Reading a minibinder interface on a hotdog fold thioesterase

The target is a hotdog fold thioesterase from Erythrobacteraceae, possibly one domain of a larger protein. Its binding site spans a helical surface, the edge of a neighboring sheet and nearby loops. All structures and binding effects here are computed predictions, not experimental findings.

Target sequence: MGLRMLDQHMNYRDMAHGGVLSTFADVAMSWQVHASEDPPLPVSTITLAVNFLAPARLGDWLVADMRIDRLGKRVAYCSGHILRGEEVLATATASFAVIRRI

Starting binder, 83 residues: SVRIELSVPAQKRQLREAEREVREYDGNEEIIEEIEAMLREIERIEEEGEEDSEEGLWTLVRALALAFRVKSRVAAARRRRHH

Here is the predicted structure of the unmutated complex.
């Protein structure tokens, strides 16, 4: 059923907007970095890249499963997946400016 | 790695935890009202059966983002108390 359709327009209305998934990934990875130290690290996104591998439908139970790939003094790098059960719906990578008070 | 679920129960729980933390460590009433307004929006969407709509998904993502922002503010307030 994918996309395309048209009146399928129904199929488009049943699919989650890519912006929703991208924002979800961004916040989930930001939270991961923020919570990685005590006290928590303030962060802001530098880059975000998301690949949509399979359609996410409205009503899916979505989970963001994210990891920190590198935590530097000024920049953190993260990656991970948006999942429905065991199926990977999207992959994401991001970099964040980390703000450390001296 | 950390897993974050996008669902009505998950976002309500995160917001309620954030609200308790604000009341304990910050006390900022504007933040508390922002949290309560978001909770009311989630409850409206749940009552109307719209949690699976695009508007519902955006609301849940906004709720997650708000919970994150609040947690960041509370962390700063706790550092001031701890010195």

The binder's first strand pairs through backbone hydrogen bonds with target A64 and M66, and the following loop continues the pairing with target L62. Its third helix lies across target F24, V27, W31 and H34. Every mutation below is in the binder, and each design is compared with the parent sequence, the best one so far.

Give me a call on L6→A with A75→L: keep, cut, or indifferent?

Prediction: Cut; binding worsens greatly, and no reliable bound structure emerges. In the parent, loop residue L6 rests against target F24 and L62, while A75 in the third helix meets target P40. Alanine removes most of a hydrophobic contact and leucine adds bulk, but this design cannot separate their effects.

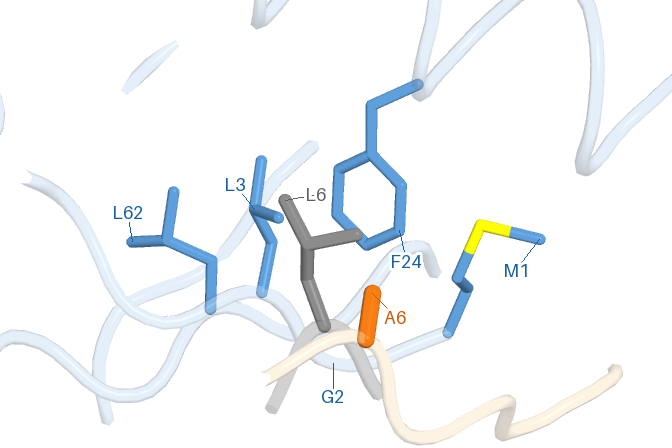
L6→A near target F24 and L62, with the old side chain gray, the new one orange and target residues blue. Dashes in these pictures mark polar contacts in a single prediction; only those that persist from model to model count as bonds in the text.

Is binding impaired by F68→T?

Prediction: Yes, impaired. From the third helix, F68 reaches target S30, W31 and H34, whereas threonine reaches only W31. The small, polar side chain probably leaves uncovered a surface that suits a broad ring.

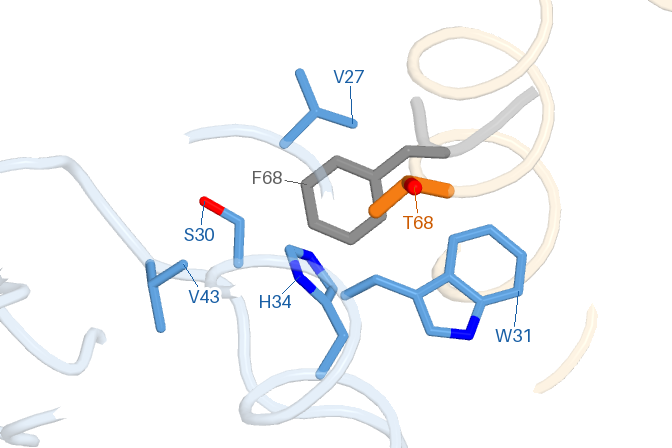
F68→T beside target S30, W31 and H34.

Would you be able to tell me whether L57→K with F68→W damages the interface?

Prediction: Yes, binding likely suffers badly. In the third helix, position 57 trades a hydrophobic contact with target L58 for a hydrogen bond to the target D60 backbone. Tryptophan keeps the contacts of F68 and adds target V43. Burying a charge or crowding the ring could be costly, but neither mutation can be singled out.

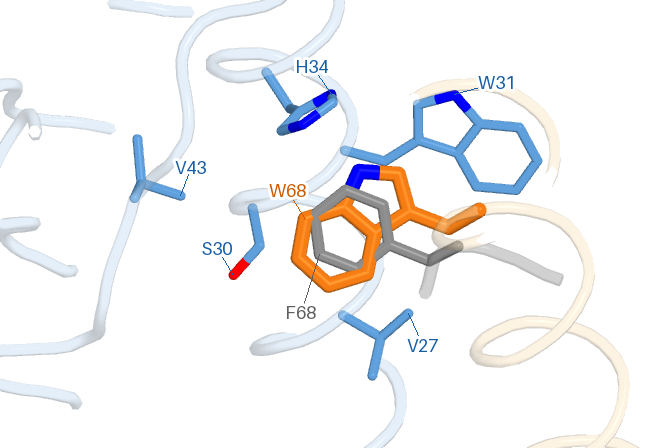
F68→W among target S30, W31, H34 and V43.

True or false: with V2→M and Q14→R, the binder no longer binds as well as the parent sequence.

Prediction: False; it binds far better. In the first strand, methionine keeps valine's contact with target Q32 and its backbone pairing with target M66. In the first helix, Q14 has no lasting target contact, but arginine lies against target W31, plausibly because its flat, charged tip suits an aromatic ring. Binder F68 also gains target V27, while binder S72 loses its hydrogen bond to target H34. The credit belongs to the pair, and both mutations enter the parent sequence.

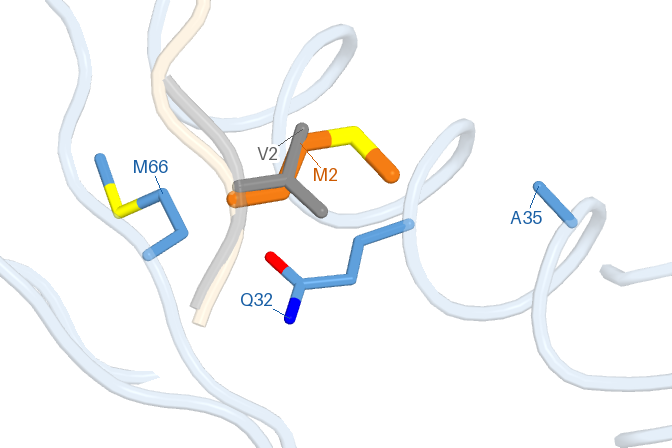
V2→M near target Q32, A35 and M66.

Is L64→M with K71→L likely to make the binder stickier toward the target?

Prediction: No, likely less sticky. Both sit in the third helix. Methionine retains the contacts of L64 with target F24, V27 and W31 and adds A28, while position 71 still meets W31. The contacts do not explain the decline, though methionine's flexibility or the loss of lysine's charge beside the ring might contribute.

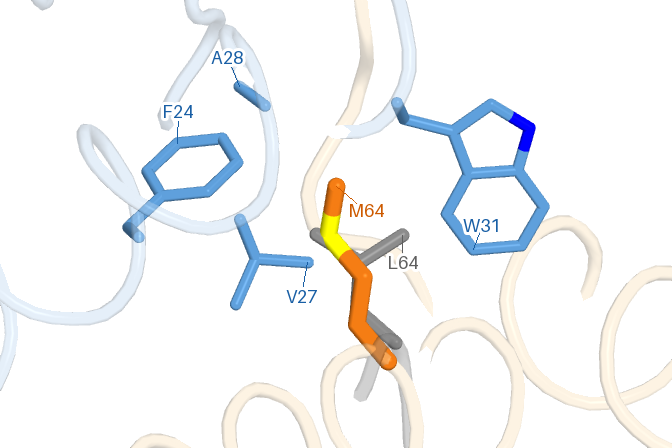
L64→M among target F24, V27, A28 and W31.

Give me a call on L6→K with E54→L: keep, cut, or indifferent?

Prediction: Cut; binding worsens sharply, with no dependable docking arrangement. The parent's L6 contacts target F24 and L62, and E54 in the third helix contacts target A16 and H17. A charge on that hydrophobic patch is a plausible cause, although the loss of glutamate may also matter.

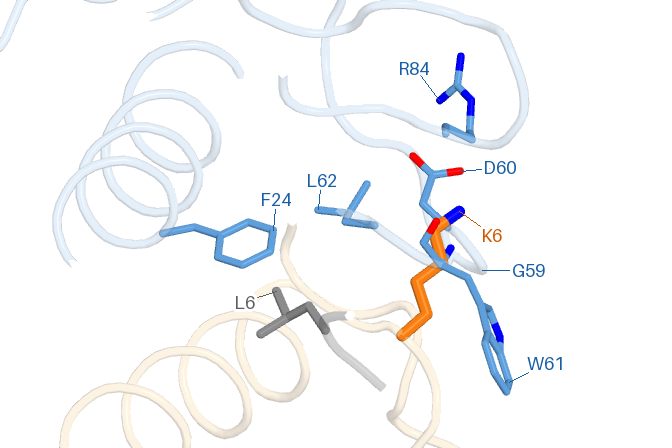
L6→K near target F24 and L62, with the variant laid onto the earlier design's pose.

Is binding impaired by R3→W?

Prediction: Yes, severely impaired. In the first strand, R3 lies against target V63 and D65 and forms a salt bridge with D65. Tryptophan touches both residues but cannot pair with the negative charge, which suggests that contact alone is not enough here.

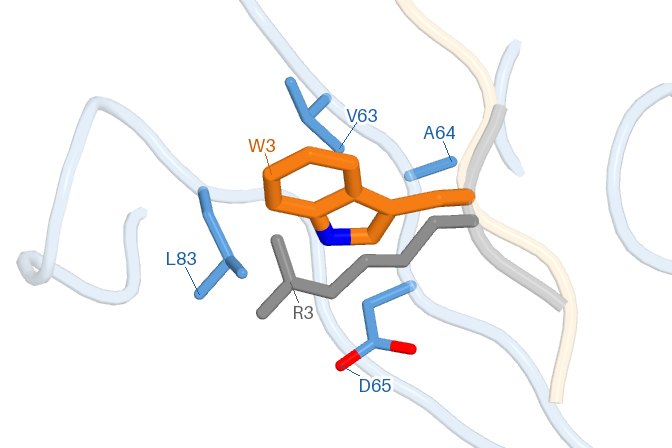
R3→W beside target V63 and D65.

Would you be able to tell me whether A65→D damages the interface?

Prediction: Yes, binding likely suffers. Binder position 65, in the third helix, only grazes target V27 with either side chain, so the contacts reveal little. Aspartate may be penalized for bringing charge near a hydrophobic surface, and it generally supports helices less well than alanine.

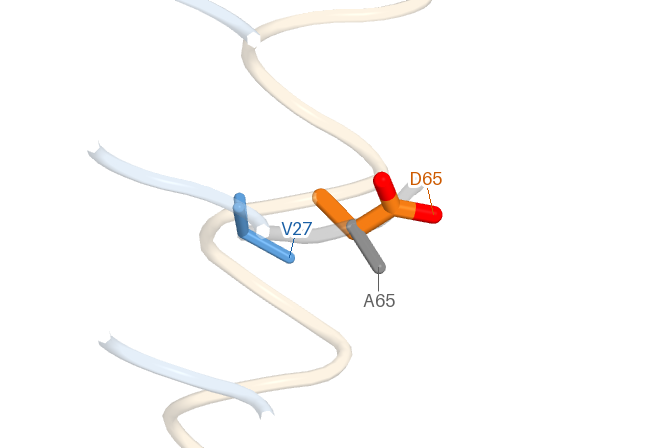
A65→D near target V27.

True or false: with M2→A, the binder no longer binds as well as the parent sequence.

Prediction: True, it binds less well. Alanine preserves both the contact with target Q32 and the backbone pairing with target M66. The partners are unchanged, so the longer methionine may simply cover more surface. This supports a role for M2 without showing how much it adds over valine.

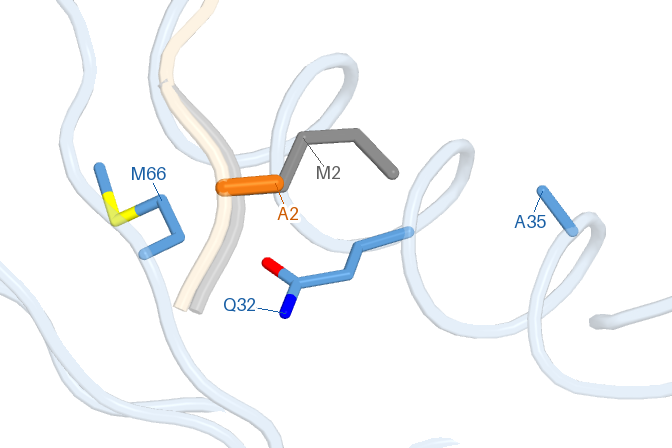
M2→A near target Q32, A35 and M66.

Is L6→Y with L64→W likely to make the binder stickier?

Prediction: No, likely far less sticky, and the bound position becomes uncertain. Both parent leucines touch target F24, with L6 also meeting target L62 and L64 meeting target V27 and W31. Large rings may overfill this shared space, although either mutation could be responsible.

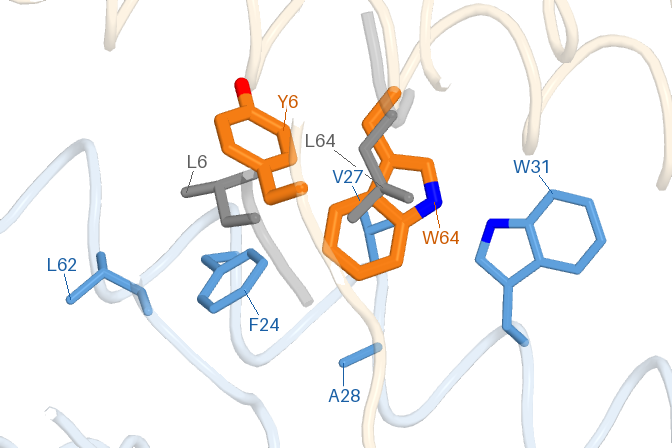
L6→Y and L64→W around target F24, V27, W31 and L62.

Give me a call on I4→N: keep, cut, or indifferent?

Prediction: Cut; binding worsens greatly, leaving no trustworthy complex. In the first strand, I4 rests on target A28 and pairs its backbone with target A64. Asparagine is similar in size but polar and less suited to strands, so it probably undermines both the packing and the pairing.

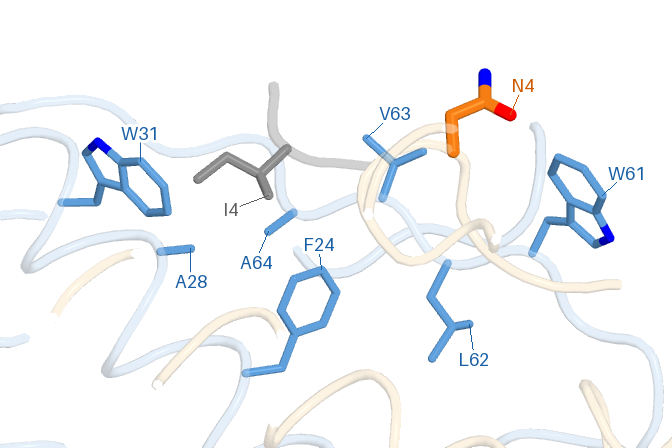
I4→N near target F24, A28 and A64, with the variant laid onto the earlier design's pose.

Is binding impaired by A75→L alone?

Prediction: No, it is roughly preserved. Position 75 touches target P40 either way. Elsewhere, binder R14, L64 and A67 lose target W31 while M2 gains it, binder A65 settles against target V27, and binder S72 regains its hydrogen bond to target H34. This tolerance points to L6→A as the main problem in the first design, although the parent differs. With no clear gain, A75 stays.

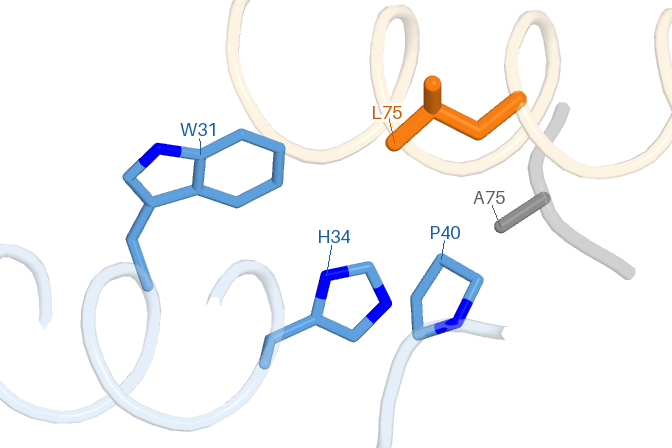
A75→L near target W31, H34 and P40.

Would you be able to tell me whether S1→Y with R3→W damages the interface?

Prediction: Yes, binding likely suffers greatly. At the start of the strand, tyrosine keeps a hydrogen bond to target D65 and lies against it, but loses serine's contact with target R67. Tryptophan gives up the salt bridge and touches only target V63. Binder S53 gains target R57 and L58, evidently without compensating. R3→W is very costly by itself, so it could account for the result.

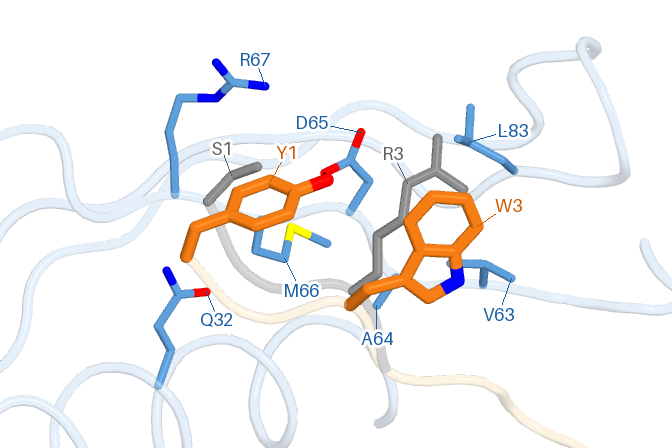
S1→Y and R3→W beside target V63, D65 and R67.

True or false: with P9→G, the binder no longer binds as well as the parent sequence.

Prediction: False; it binds about as well. In the first helix, P9 touches target W61, and glycine makes no lasting contact. That interaction appears dispensable, but removing it brings no benefit, so P9 stays.

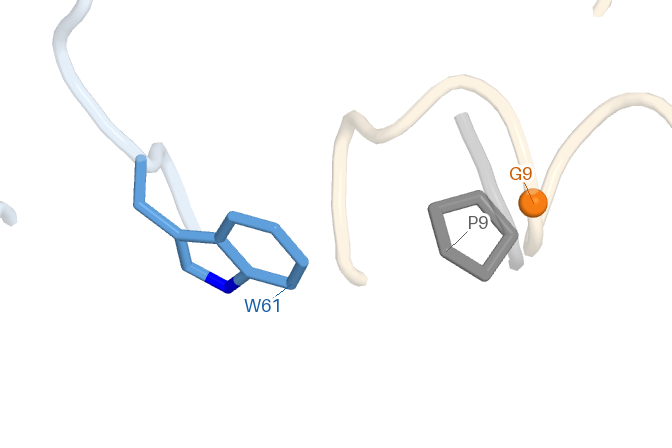
P9→G near target W61.

Is R79→Q likely to make the binder stickier?

Prediction: No, likely about unchanged. Late in the third helix, arginine brushes target P40, whereas glutamine rests against target P39. This edge of the interface seems not to need the charge. The parent keeps R79.

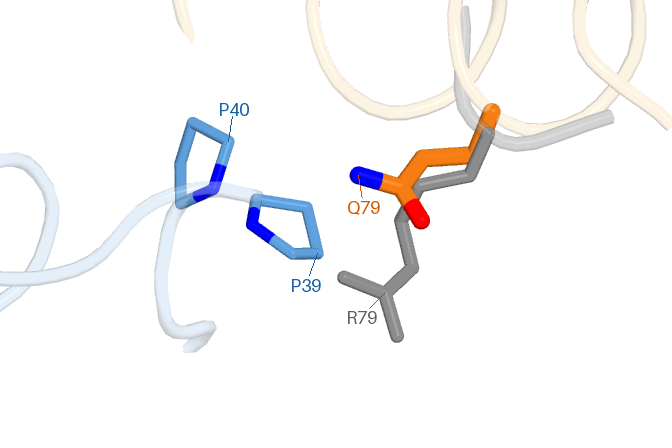
R79→Q near target P39 and P40.

Give me a call on R3→K with F68→H: keep, cut, or indifferent?

Prediction: Cut; binding worsens greatly, and the binder sits differently. Lysine is positive, yet it loses the salt bridge to target D65 and all lasting contact. Histidine retains target W31 but loses V27, S30 and H34. Either mutation could drive the shift, so this does not establish how lysine would fare alone.

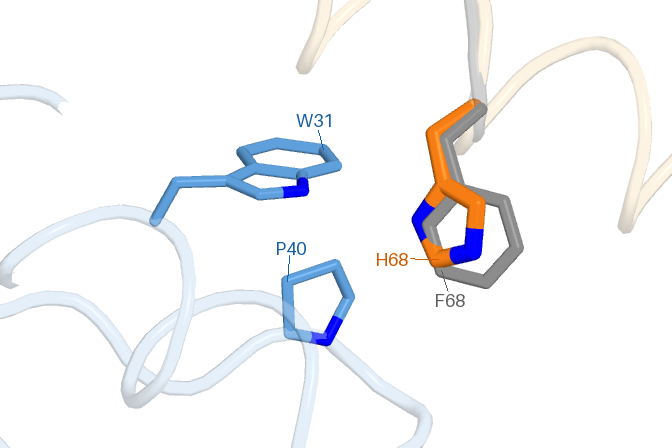
F68→H near target W31 and P40, with the old binder laid onto the new pose.

Is binding impaired by R3→Y with E5→R?

Prediction: Yes, impaired. Tyrosine touches target V63 and D65 without a salt bridge. Farther along the strand, E5 rests on target W61, whereas arginine only skims W61, L62 and V63. The missing charge pair fits the other results at position 3, though the share of each mutation is unknown.

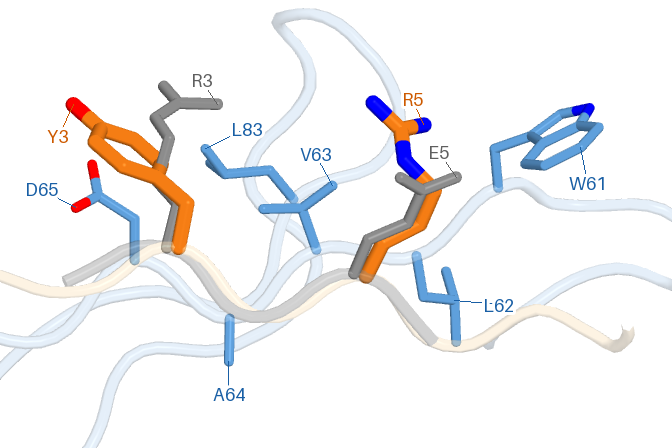
R3→Y and E5→R along target W61, L62, V63 and D65.

Would you be able to tell me whether Q11→M damages the interface?

Prediction: No, it likely benefits binding. Neither side chain at this position in the first helix makes lasting contact with the target, but binder I4 now reaches target F24. The effect seems indirect, perhaps through better packing within the binder. The mutation is carried forward.

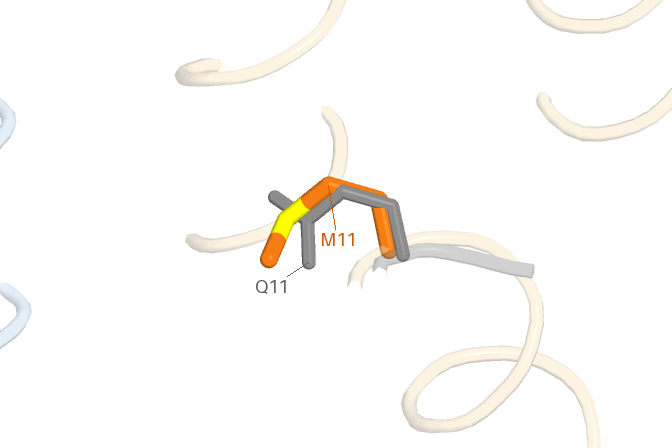
Q11→M, with no target residue close enough to be drawn.

The best design overall combines V2→M, Q11→M and Q14→R. It has a confidently modelled interface and is predicted to bind far better than the starting binder.

Final sequence: SMRIELSVPAMKRRLREAEREVREYDGNEEIIEEIEAMLREIERIEEEGEEDSEEGLWTLVRALALAFRVKSRVAAARRRRHH

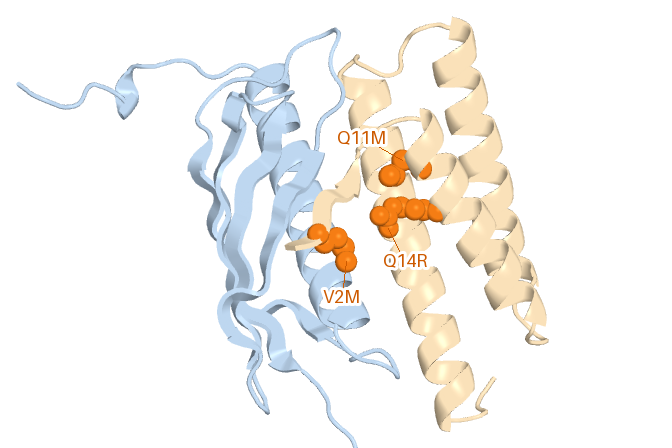
The final complex, with the target pale blue, the binder pale orange and side chains that differ from the start shown as orange spheres.

For this target, the predictions favor a binder strand paired with the sheet edge at target L62, A64 and M66. Along it, they favor methionine over alanine at binder position 2, arginine at 3 to pair with target D65, and hydrophobic isoleucine at 4. Leucine at 6, against target F24 and L62, also appears important, though it is only ever changed alongside another residue.

On the target's helical surface, the predictions favor phenylalanine at binder position 68, spanning target V27 to H34. Target W31 is best served here by keeping binder L64 and K71 and adding R14, although that evidence comes from paired mutations. Methionine at 11 seems to help from behind the interface, while positions 9, 75 and 79 tolerate the substitutions tried. The changes to avoid are losing the salt bridge at position 3, shrinking the ring at 68 and placing polar or charged groups against the hydrophobic patch. Extra contacts from a bulkier side chain are no guarantee of better predicted binding.